# Two Helices Against an Anti-Sigma Factor Antagonist

The target is the anti-sigma factor antagonist from Kitasatospora sp. SolWspMP-SS2h, possibly one domain of it.

Target sequence: MPPTAPSDPDPADALRITPLDPSGPVRVVRLEGDLDFHTAPRLQYALAAATGAGVHALVLELSELAFCDSVGLQALITACLTTGTGSIPAELAAPPTHLRHLIELSGLERLFTIHDTAPGTTA

Starting binder, a 69-residue minibinder: SPMRKREIEEEIEFFKDMIEFFQRLIDELKAMEGEDSEENEEKIELLREVMERLKEQIEELEKELEELQ

Predicted structure:
């Protein structure tokens, strides 16, 4: 029985969100595809599902994020700033060059913790 | 150069969208009362500082756009 994996790009699945399984209290979630108006709610839902007791950090691995517009960036900012009591703010790992550039141009790097790589990820 | 003009116009629009978002986020943070009000005020001050820099960048880009005419 072949596995059903969302590895194929499909307009209906424009953003794929894959929990990665690192050791310890850090949760890593990989984002692939497009982060925009249509897909931002899927990010919010996935972050709520990925947090819980015992989680010390939540890391969004962004190396395969193909597209992120202003709405997508707004969703990332919201995830990092306004998660409620008992939630862990998101940190970013391996943002693509143009997203990193937009964050720097907007002066927003102080709102994020950005890592070059995430624990337990492969290139 | 028409390519540079379009790039400037797109960048201005992006910065304006971000400023509008930051204002909404500031309003949301102000509505959150409780133990975190001092931390929220620090976030609000940072967002205002970023908004002012973006407004200044928009003004500079608008001057550049005028010079390309």
């Amino acid at each position: 029985m072949p596995p059903t994996a969302p590895s194929d790009p499909d307009p209906a699945d424009a953003l794929r969100i894959t929990p990665l399984d690192p050791s310890g209290p850090v949760r890593v979630v990989r984002l692939e595809g497009d982060l925009d108006f249509h897909t931002a709610p899927r990010l919010q839902y996935a972050l709520a599902a990925a947090t819980g007791a015992g989680v010390h950090a939540l890391v969004l691995e962004l190396s395969e994020l193909a597209f992120c517009d202003s709405v997508g960036l707004q969703a990332l900012i919201t995830a990092c700033l306004t998660t409620g009591t008992g939630s862990i703010p998101a940190e970013l790992a391996a943002p693509p060059t143009h997203l990193r550039h937009l964050i720097e141009l907007s002066g927003l790097e102080r709102l994020f913790t950005i890592h070059d790589t995430a624990p337990g990820t492969t290139a | 150069s028409p390519m540079r003009k379009r790039e400037i116009e797109e960048e201005i629009e992006f910065f304006k969208d971000m400023i509008e978002f930051f204002q909404r986020l500031i309003d949301e943070l102000k509505a959150m009362e409780g133990e975190d009000s001092e931390e929220n005020e620090e976030k609000i001050e940072l967002l205002r500082e970023v908004m002012e820099r973006l407004k200044e960048q928009i003004e500079e880009l608008e001057k550049e756009l005028e010079e390309l005419q």

Structures and outcomes alike are computed, not measured: whether a mutant counts as better or worse rests on how its interface looks in a predicted structure.

## The aromatic residues of helix 1

What happens if two neighboring aromatics shrink while a lysine on the other helix becomes one? The first mutant carries F21L/F22M/K43F. In the template, the starting binder, Phe21 packs on the target's Gln74 and Ile77, and Phe22 on its Ile77 and Leu108. Lys43, on helix 2, packs on the target's Leu81 and hydrogen-bonds to its backbone. The mutant is predicted to bind far worse, and the template stays. The model no longer settles on a way of docking, so there are no new contacts to read. Lost aromatic surface on helix 1 may contribute, but three substitutions came together.

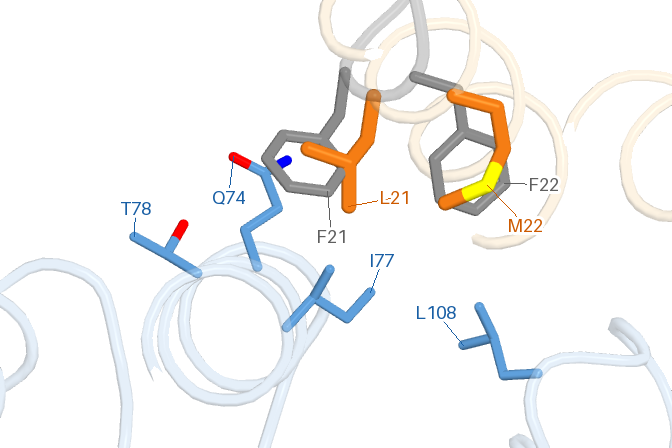
Close-up of F21L and F22M, with the old side chains gray, the new ones orange and the target's Gln74, Ile77, Thr78 and Leu108 blue. Each close-up shows one of several predicted models, with close polar atoms joined by dashes; the description keeps to bonds found in a majority of the models.

Does the row do better if its first member changes too, and one position turns polar? This mutant is F14L/F21M/F22Q. Phe14, a few turns earlier on helix 1, packs on the target's Ser70 and Leu102; Phe21 and Phe22 sit as before. The substitutions are computed to be strongly unfavorable, and the template is kept. Again no reliable placement emerges. All three aromatic rings are gone at once, which probably weakens the greasy contact, though the blame can't be divided.

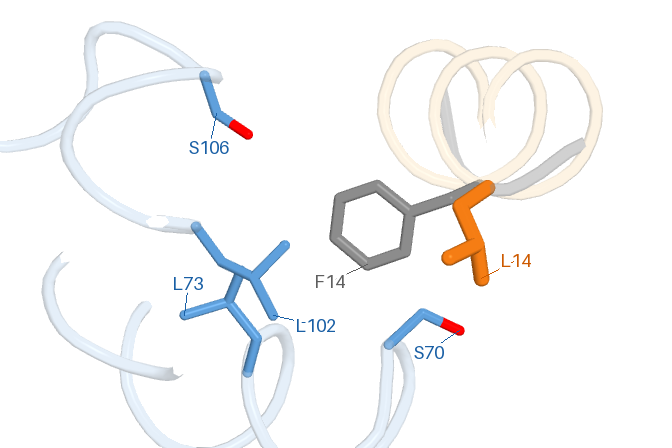
Close-up of F14L, laid onto the earlier design's pose, with the target's Ser70, Leu73, Leu102 and Ser106.

## Where the helices meet the loop at Thr83

Can the far end of helix 1 be put to work? Consider L29Y/K43I/R53N. Leu29 has no steady contact with the target, Lys43 has its packing and hydrogen bond at Leu81, and Arg53 on helix 2 only grazes the target's Gly107. Here the modelled interface improves, and all three substitutions enter the template. Tyr29 now packs on the target's Thr83 and hydrogen-bonds to the backbone of Thr82. Ile43 holds nothing steadily, Asn53 lightly meets Ser106 and Gly107, and Met18 also reaches Ser70. Tyrosine offers both a ring and a hydroxyl, a plausible source of the gain, but the mutant doesn't isolate it.

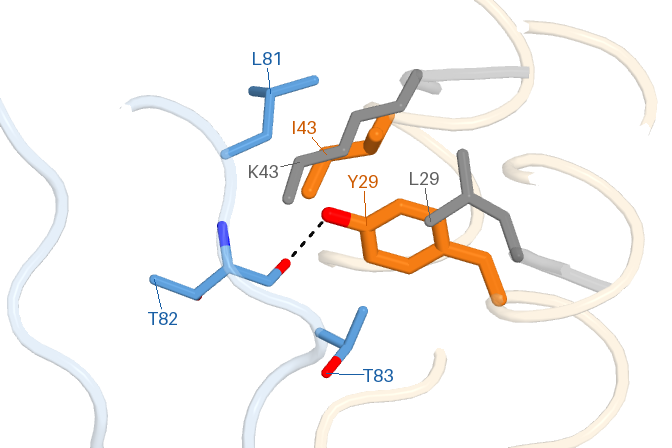
Close-up of L29Y and K43I, with the target's Leu81, Thr82 and Thr83.

Would another tyrosine near that loop help, together with two changes of charge on helix 2? The mutant is M32Y/E49K/V50E. Met32 packs on the target's Thr83, Glu49 forms a salt bridge with its Arg110, and Val50 packs on its Leu108. Predicted affinity decreases, so the template stands. Tyr32 scarcely meets Thr83, Lys49 has no steady partner, and Glu50 lies against Gly107 instead of Leu108. Phe14 gains Leu73 and Arg24 a hydrogen bond to Gln74, but Met18 loses Ser70, Phe22 loses Ile77 and Leu46 loses Arg110. A charged residue in place of greasy Val50 is one likely cost, not separable from the other two changes.

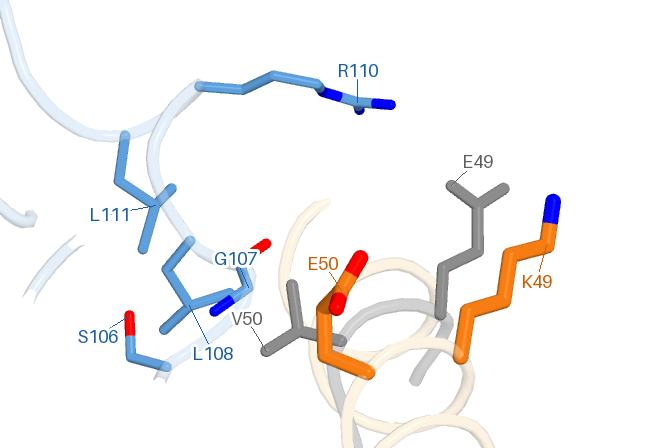
Close-up of V50E and E49K, with the target's Ser106, Gly107, Leu108, Arg110 and Leu111.

## The greasy face of helix 2

Does the shape of a hydrophobic side chain matter if its greasy character is kept? Try L46I/L54F. Leu46 packs on the target's Arg110 and Leu111, and Leu54, two turns on, packs on its Ser106. The pair is predicted to improve binding, and both substitutions are carried forward. Oddly, Ile46 and Phe54 touch the same residues as their predecessors. Elsewhere, Phe14 picks up Asp69 and Asn53 now hydrogen-bonds to the backbone of Ser106, while Gln57 gives up its hydrogen bond to the backbone of Leu105. The larger Phe54 may help, but the contacts don't settle which substitution matters.

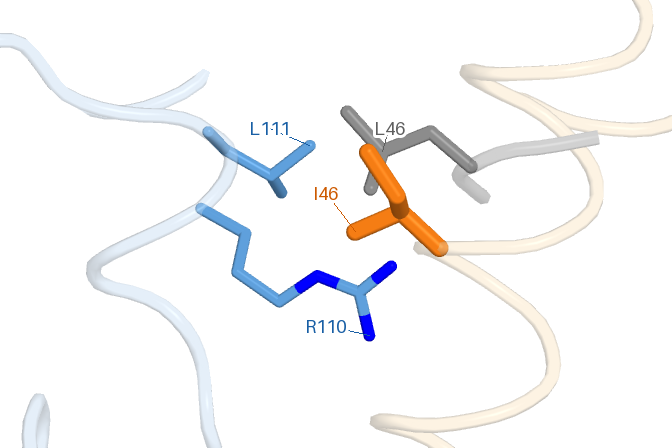
Close-up of L46I, with the target's Arg110 and Leu111.

## From the end of helix 1 back to Phe21

What does reversing a charge do where the binder meets nothing? E33R alters a residue near the end of helix 1 that has no steady target contact. Predicted affinity barely moves, and the template is unchanged. Arg33 finds no partner either, which fits the flat result.

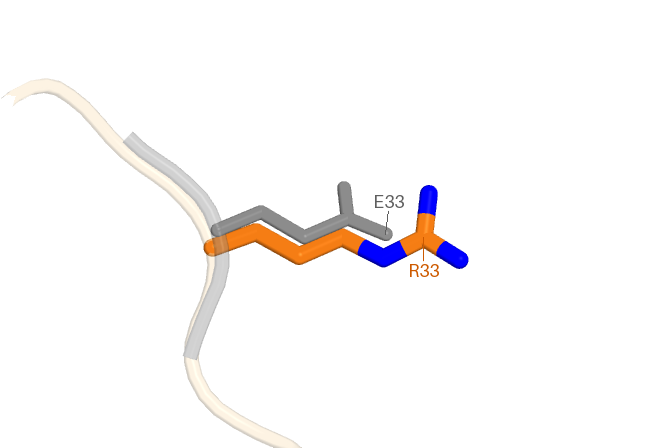
Close-up of E33R, with no target residue close enough to be drawn.

And what if Phe21 alone becomes polar? F21Q replaces the ring that packs on the target's Gln74 and Ile77, and touches nothing else. The modelled interface deteriorates severely, so Phe21 stays. No dependable pose remains. With a single substitution, the loss belongs to this position: a polar amide probably can't replace a greasy ring beside Ile77.

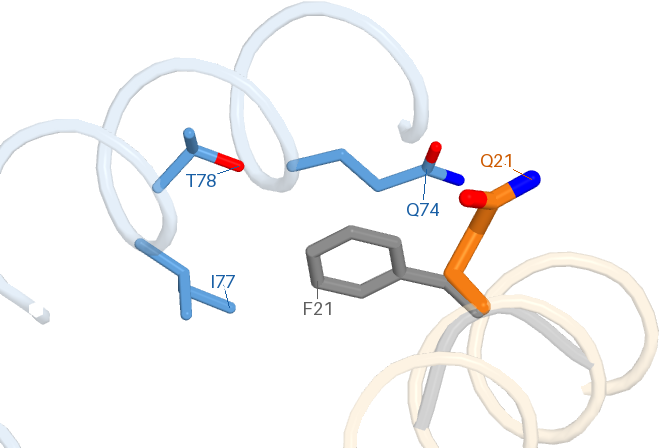
Close-up of F21Q, laid onto the earlier design's pose, with the target's Gln74, Ile77 and Thr78.

## Charge at Arg110, and the ends of the Phe14 patch

Is the exact length of an acid important? E49D shortens the helix 2 side chain that forms a salt bridge with the target's Arg110. The mutant is predicted to bind about as well as the template, which keeps Glu49. Asp49 still makes the salt bridge, and the negative charge is probably what the two share.

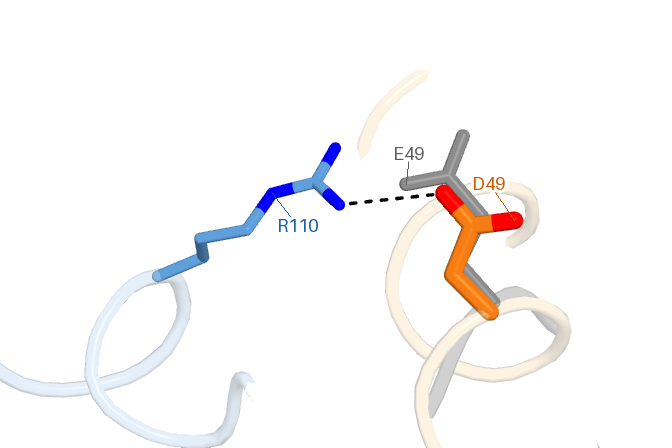
Close-up of E49D, with the target's Arg110.

How much rests on Phe14 and Asn53? The mutant is F14L/N53D. Phe14 packs on the target's Asp69, Ser70 and Leu102; Asn53 packs on its Ser106 and hydrogen-bonds to that residue's backbone. Together these substitutions are computed to be very unfavorable, and neither is kept. Leu14 retains only Ser70, Asp53 has no steady contact, and the binder's Asp17 loses its hydrogen bond to Ser70. The smaller, ringless leucine likely covers less of the target, but the share due to Asp53 is unknown.

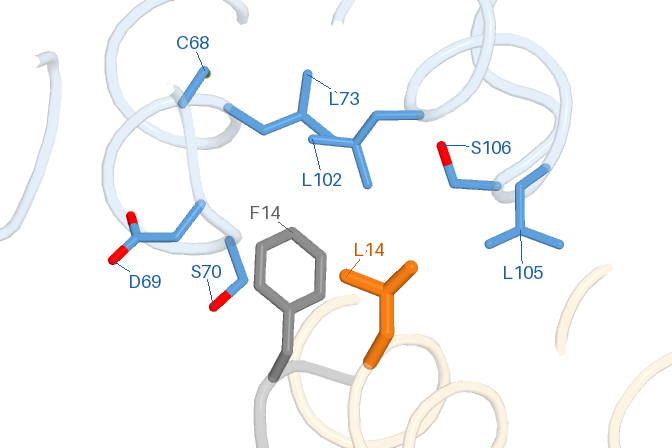
Close-up of F14L, with the target's Cys68, Asp69, Ser70, Leu73, Leu102, Leu105 and Ser106.

## Helix 1 beside Gln74 and Ile77

Can a charge sit next to Phe21's place if a branched aliphatic fills it? M18K/F21I tests this. Met18 packs on the target's Ser70, Leu73 and Gln74, and Phe21 on Gln74 and Ile77. Binding is predicted to be badly impaired; the template remains. The model offers no trustworthy placement. Isoleucine is greasy but lacks the ring, and a charged lysine suits Leu73 poorly, so either may contribute.

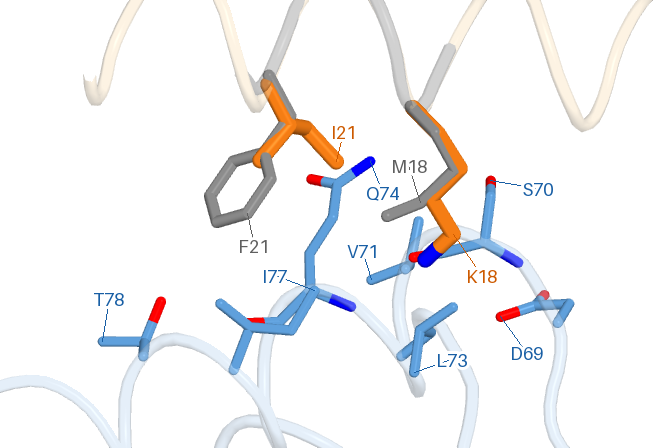
Close-up of M18K and F21I, laid onto the earlier design's pose, with the target's Asp69, Ser70, Val71, Leu73, Gln74, Ile77 and Thr78.

What about a bigger ring instead? In F21W/E28V/E49K, tryptophan takes Phe21's place, while Glu28, which only brushes the target's Thr83, and Glu49, with its salt bridge to Arg110, lose their negative charges. The computed outcome is roughly level, and the template is retained. Trp21 packs on Gln74 and Ile77 just as Phe21 did. Val28 and Lys49 have no steady contacts, and Phe22 loses Leu108 while Leu47 loses Leu111. Keeping an aromatic at 21 may explain why the pose survives, though gains and losses could be offsetting each other.

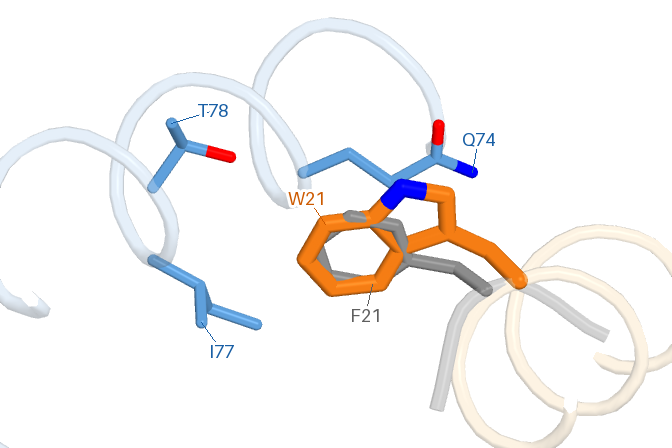
Close-up of F21W, with the target's Gln74, Ile77 and Thr78.

## Position 50 and the outward-facing residues

Is there room for slightly more bulk in the middle of helix 2? V50I enlarges the valine that packs on the target's Leu108. The substitution is computed to be favorable, and Ile50 joins the template. It packs on Gly107, Leu108 and Leu111. As the only change, it earns the credit, probably because the larger greasy side chain covers more of a greasy patch.

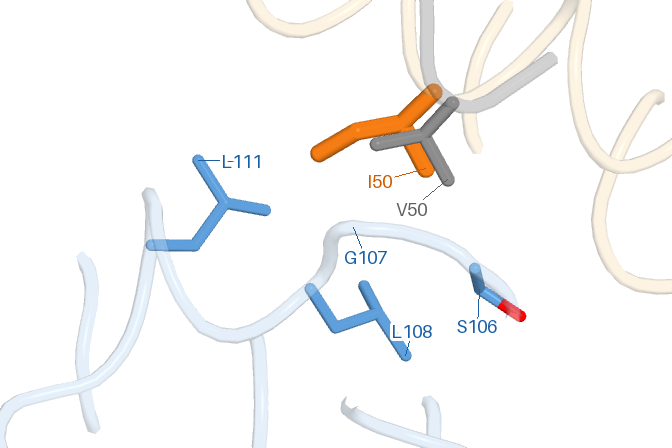
Close-up of V50I, with the target's Ser106, Gly107, Leu108 and Leu111.

Do charges near the two ends of the binder count? E7R/E67A changes one residue near the start of helix 1 and one near the end of helix 2, neither with a steady target contact. Predicted affinity holds level, and the template is untouched. Arg7 and Ala67 make no steady contacts, consistent with positions away from the interface.

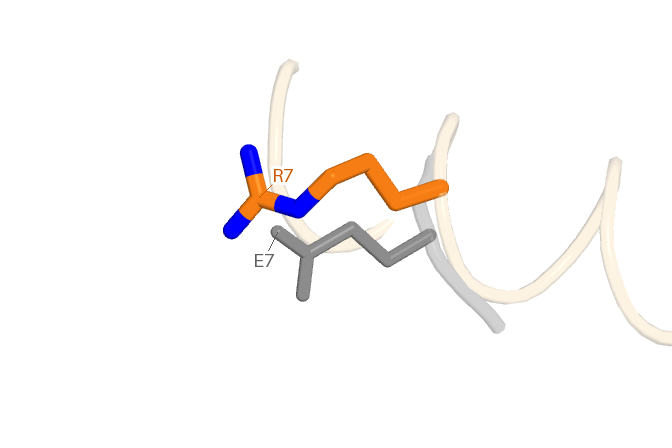
Close-up of E7R, with no target residue close enough to be drawn.

Does the start of helix 2 respond to a reversed charge? E41K replaces another glutamate without a steady target contact. It makes no real difference to predicted binding, so Glu41 stays. Lys41 is equally idle, and its new charge seems to find nothing to act on.

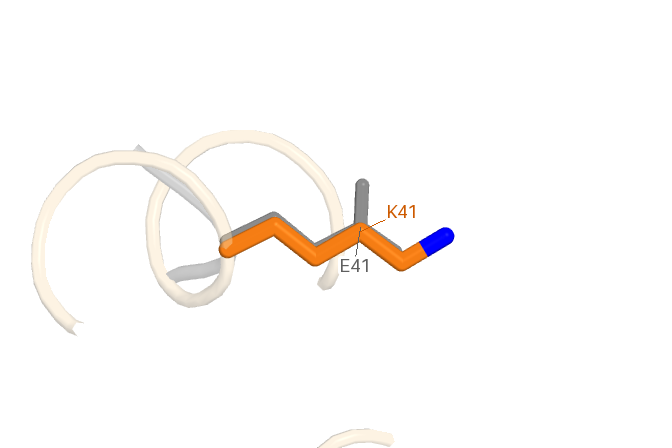
Close-up of E41K, with no target residue close enough to be drawn.

And a trimmed hydrophobic at the very end of helix 2? L68V alters a leucine with no steady hold on the target. The mutant is computed to be on a par with the template, which is kept. Val68 makes no steady contact either, so little change at the interface is expected.

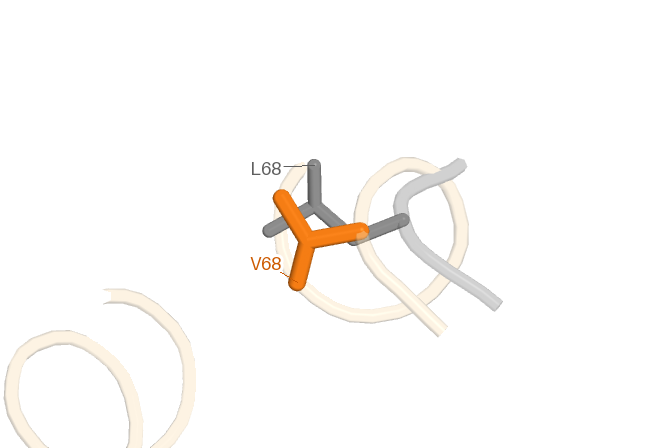
Close-up of L68V, with no target residue close enough to be drawn.

## Phe21, Asn53 and the edges of the site

Could leucine serve at 21 now that helix 2 has changed? F21L/N53T pairs it with a threonine. Phe21 still packs on the target's Gln74 and Ile77, and Asn53 packs on Ser106 and hydrogen-bonds to its backbone. The mutant is predicted to bind much worse, and both old residues stay. No firm docking is found. The missing ring is a likely cause, with Thr53's part unresolved.

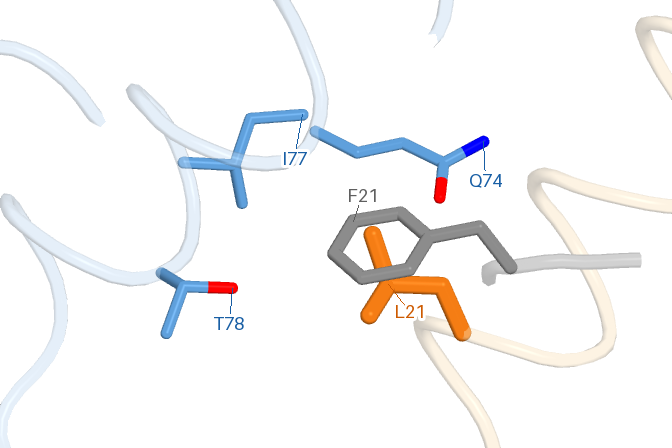
Close-up of F21L, with the target's Gln74, Ile77 and Thr78.

Do the edges of the site want more grease? In M32L/Q57I, Met32 starts out packed on the target's Thr83 and Gln57 on its Leu105. Binding is predicted to stay about where it was, so the template carries through. Leu32 loses its steady contact, while Ile57 still packs on Leu105. Contact at Thr83 may matter little here, or a small gain at 57 may hide its loss.

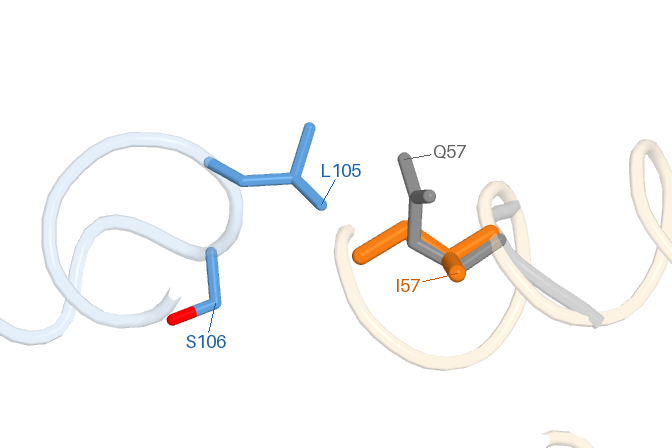
Close-up of Q57I, with the target's Leu105 and Ser106.

## The final binder and what this target wants

The best design carries L29Y, K43I, L46I, V50I, R53N and L54F, and is predicted to bind far better than the starting binder.

Final binder sequence: SPMRKREIEEEIEFFKDMIEFFQRLIDEYKAMEGEDSEENEEIIEILREIMENFKEQIEELEKELEELQ

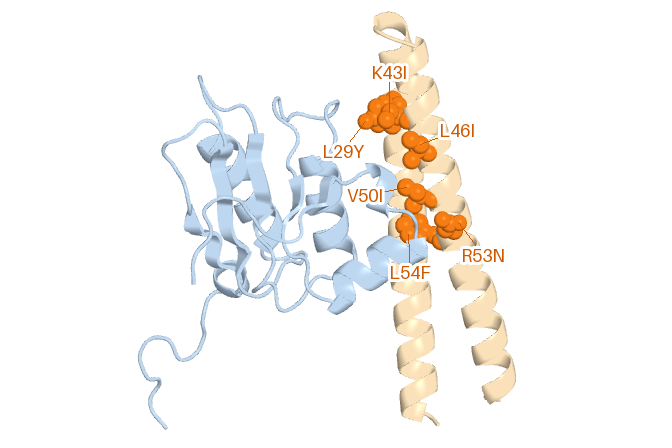
The whole final complex, with the target pale blue, the binder pale orange and the side chains that differ from the start shown as orange spheres.

On helix 1, the predictions favor an aromatic at position 21, against the target's Gln74 and Ile77. Glutamine alone ruins the modelled interface there; leucine, methionine and isoleucine appear only in failing combinations, while tryptophan is tolerated in one. Phenylalanine is also the safer choice at 14 and 22, and methionine at 18, though their replacements were never tested alone.

On helix 2, the predictions favor greasy side chains at 46, 47, 50 and 54, facing the stretch from Ser106 to Leu111. Isoleucine at 50 has the clearest support; a charge there is best avoided, though glutamate was tried only in company. Asparagine at 53 can hydrogen-bond to the backbone of Ser106, and aspartate and threonine appear only in mutants that fail alongside a change at another key position.

An acid at 49 can pair with Arg110, and aspartate does as well as glutamate. Yet lysine appears in one worse mutant and one level one, so the salt bridge looks useful rather than essential. Tyrosine at 29 and isoleucine at 43 arrived together in an improved mutant, so their separate worth is open. Positions 7, 33, 41, 67 and 68 touch nothing steadily, and the predictions favor spending effort elsewhere.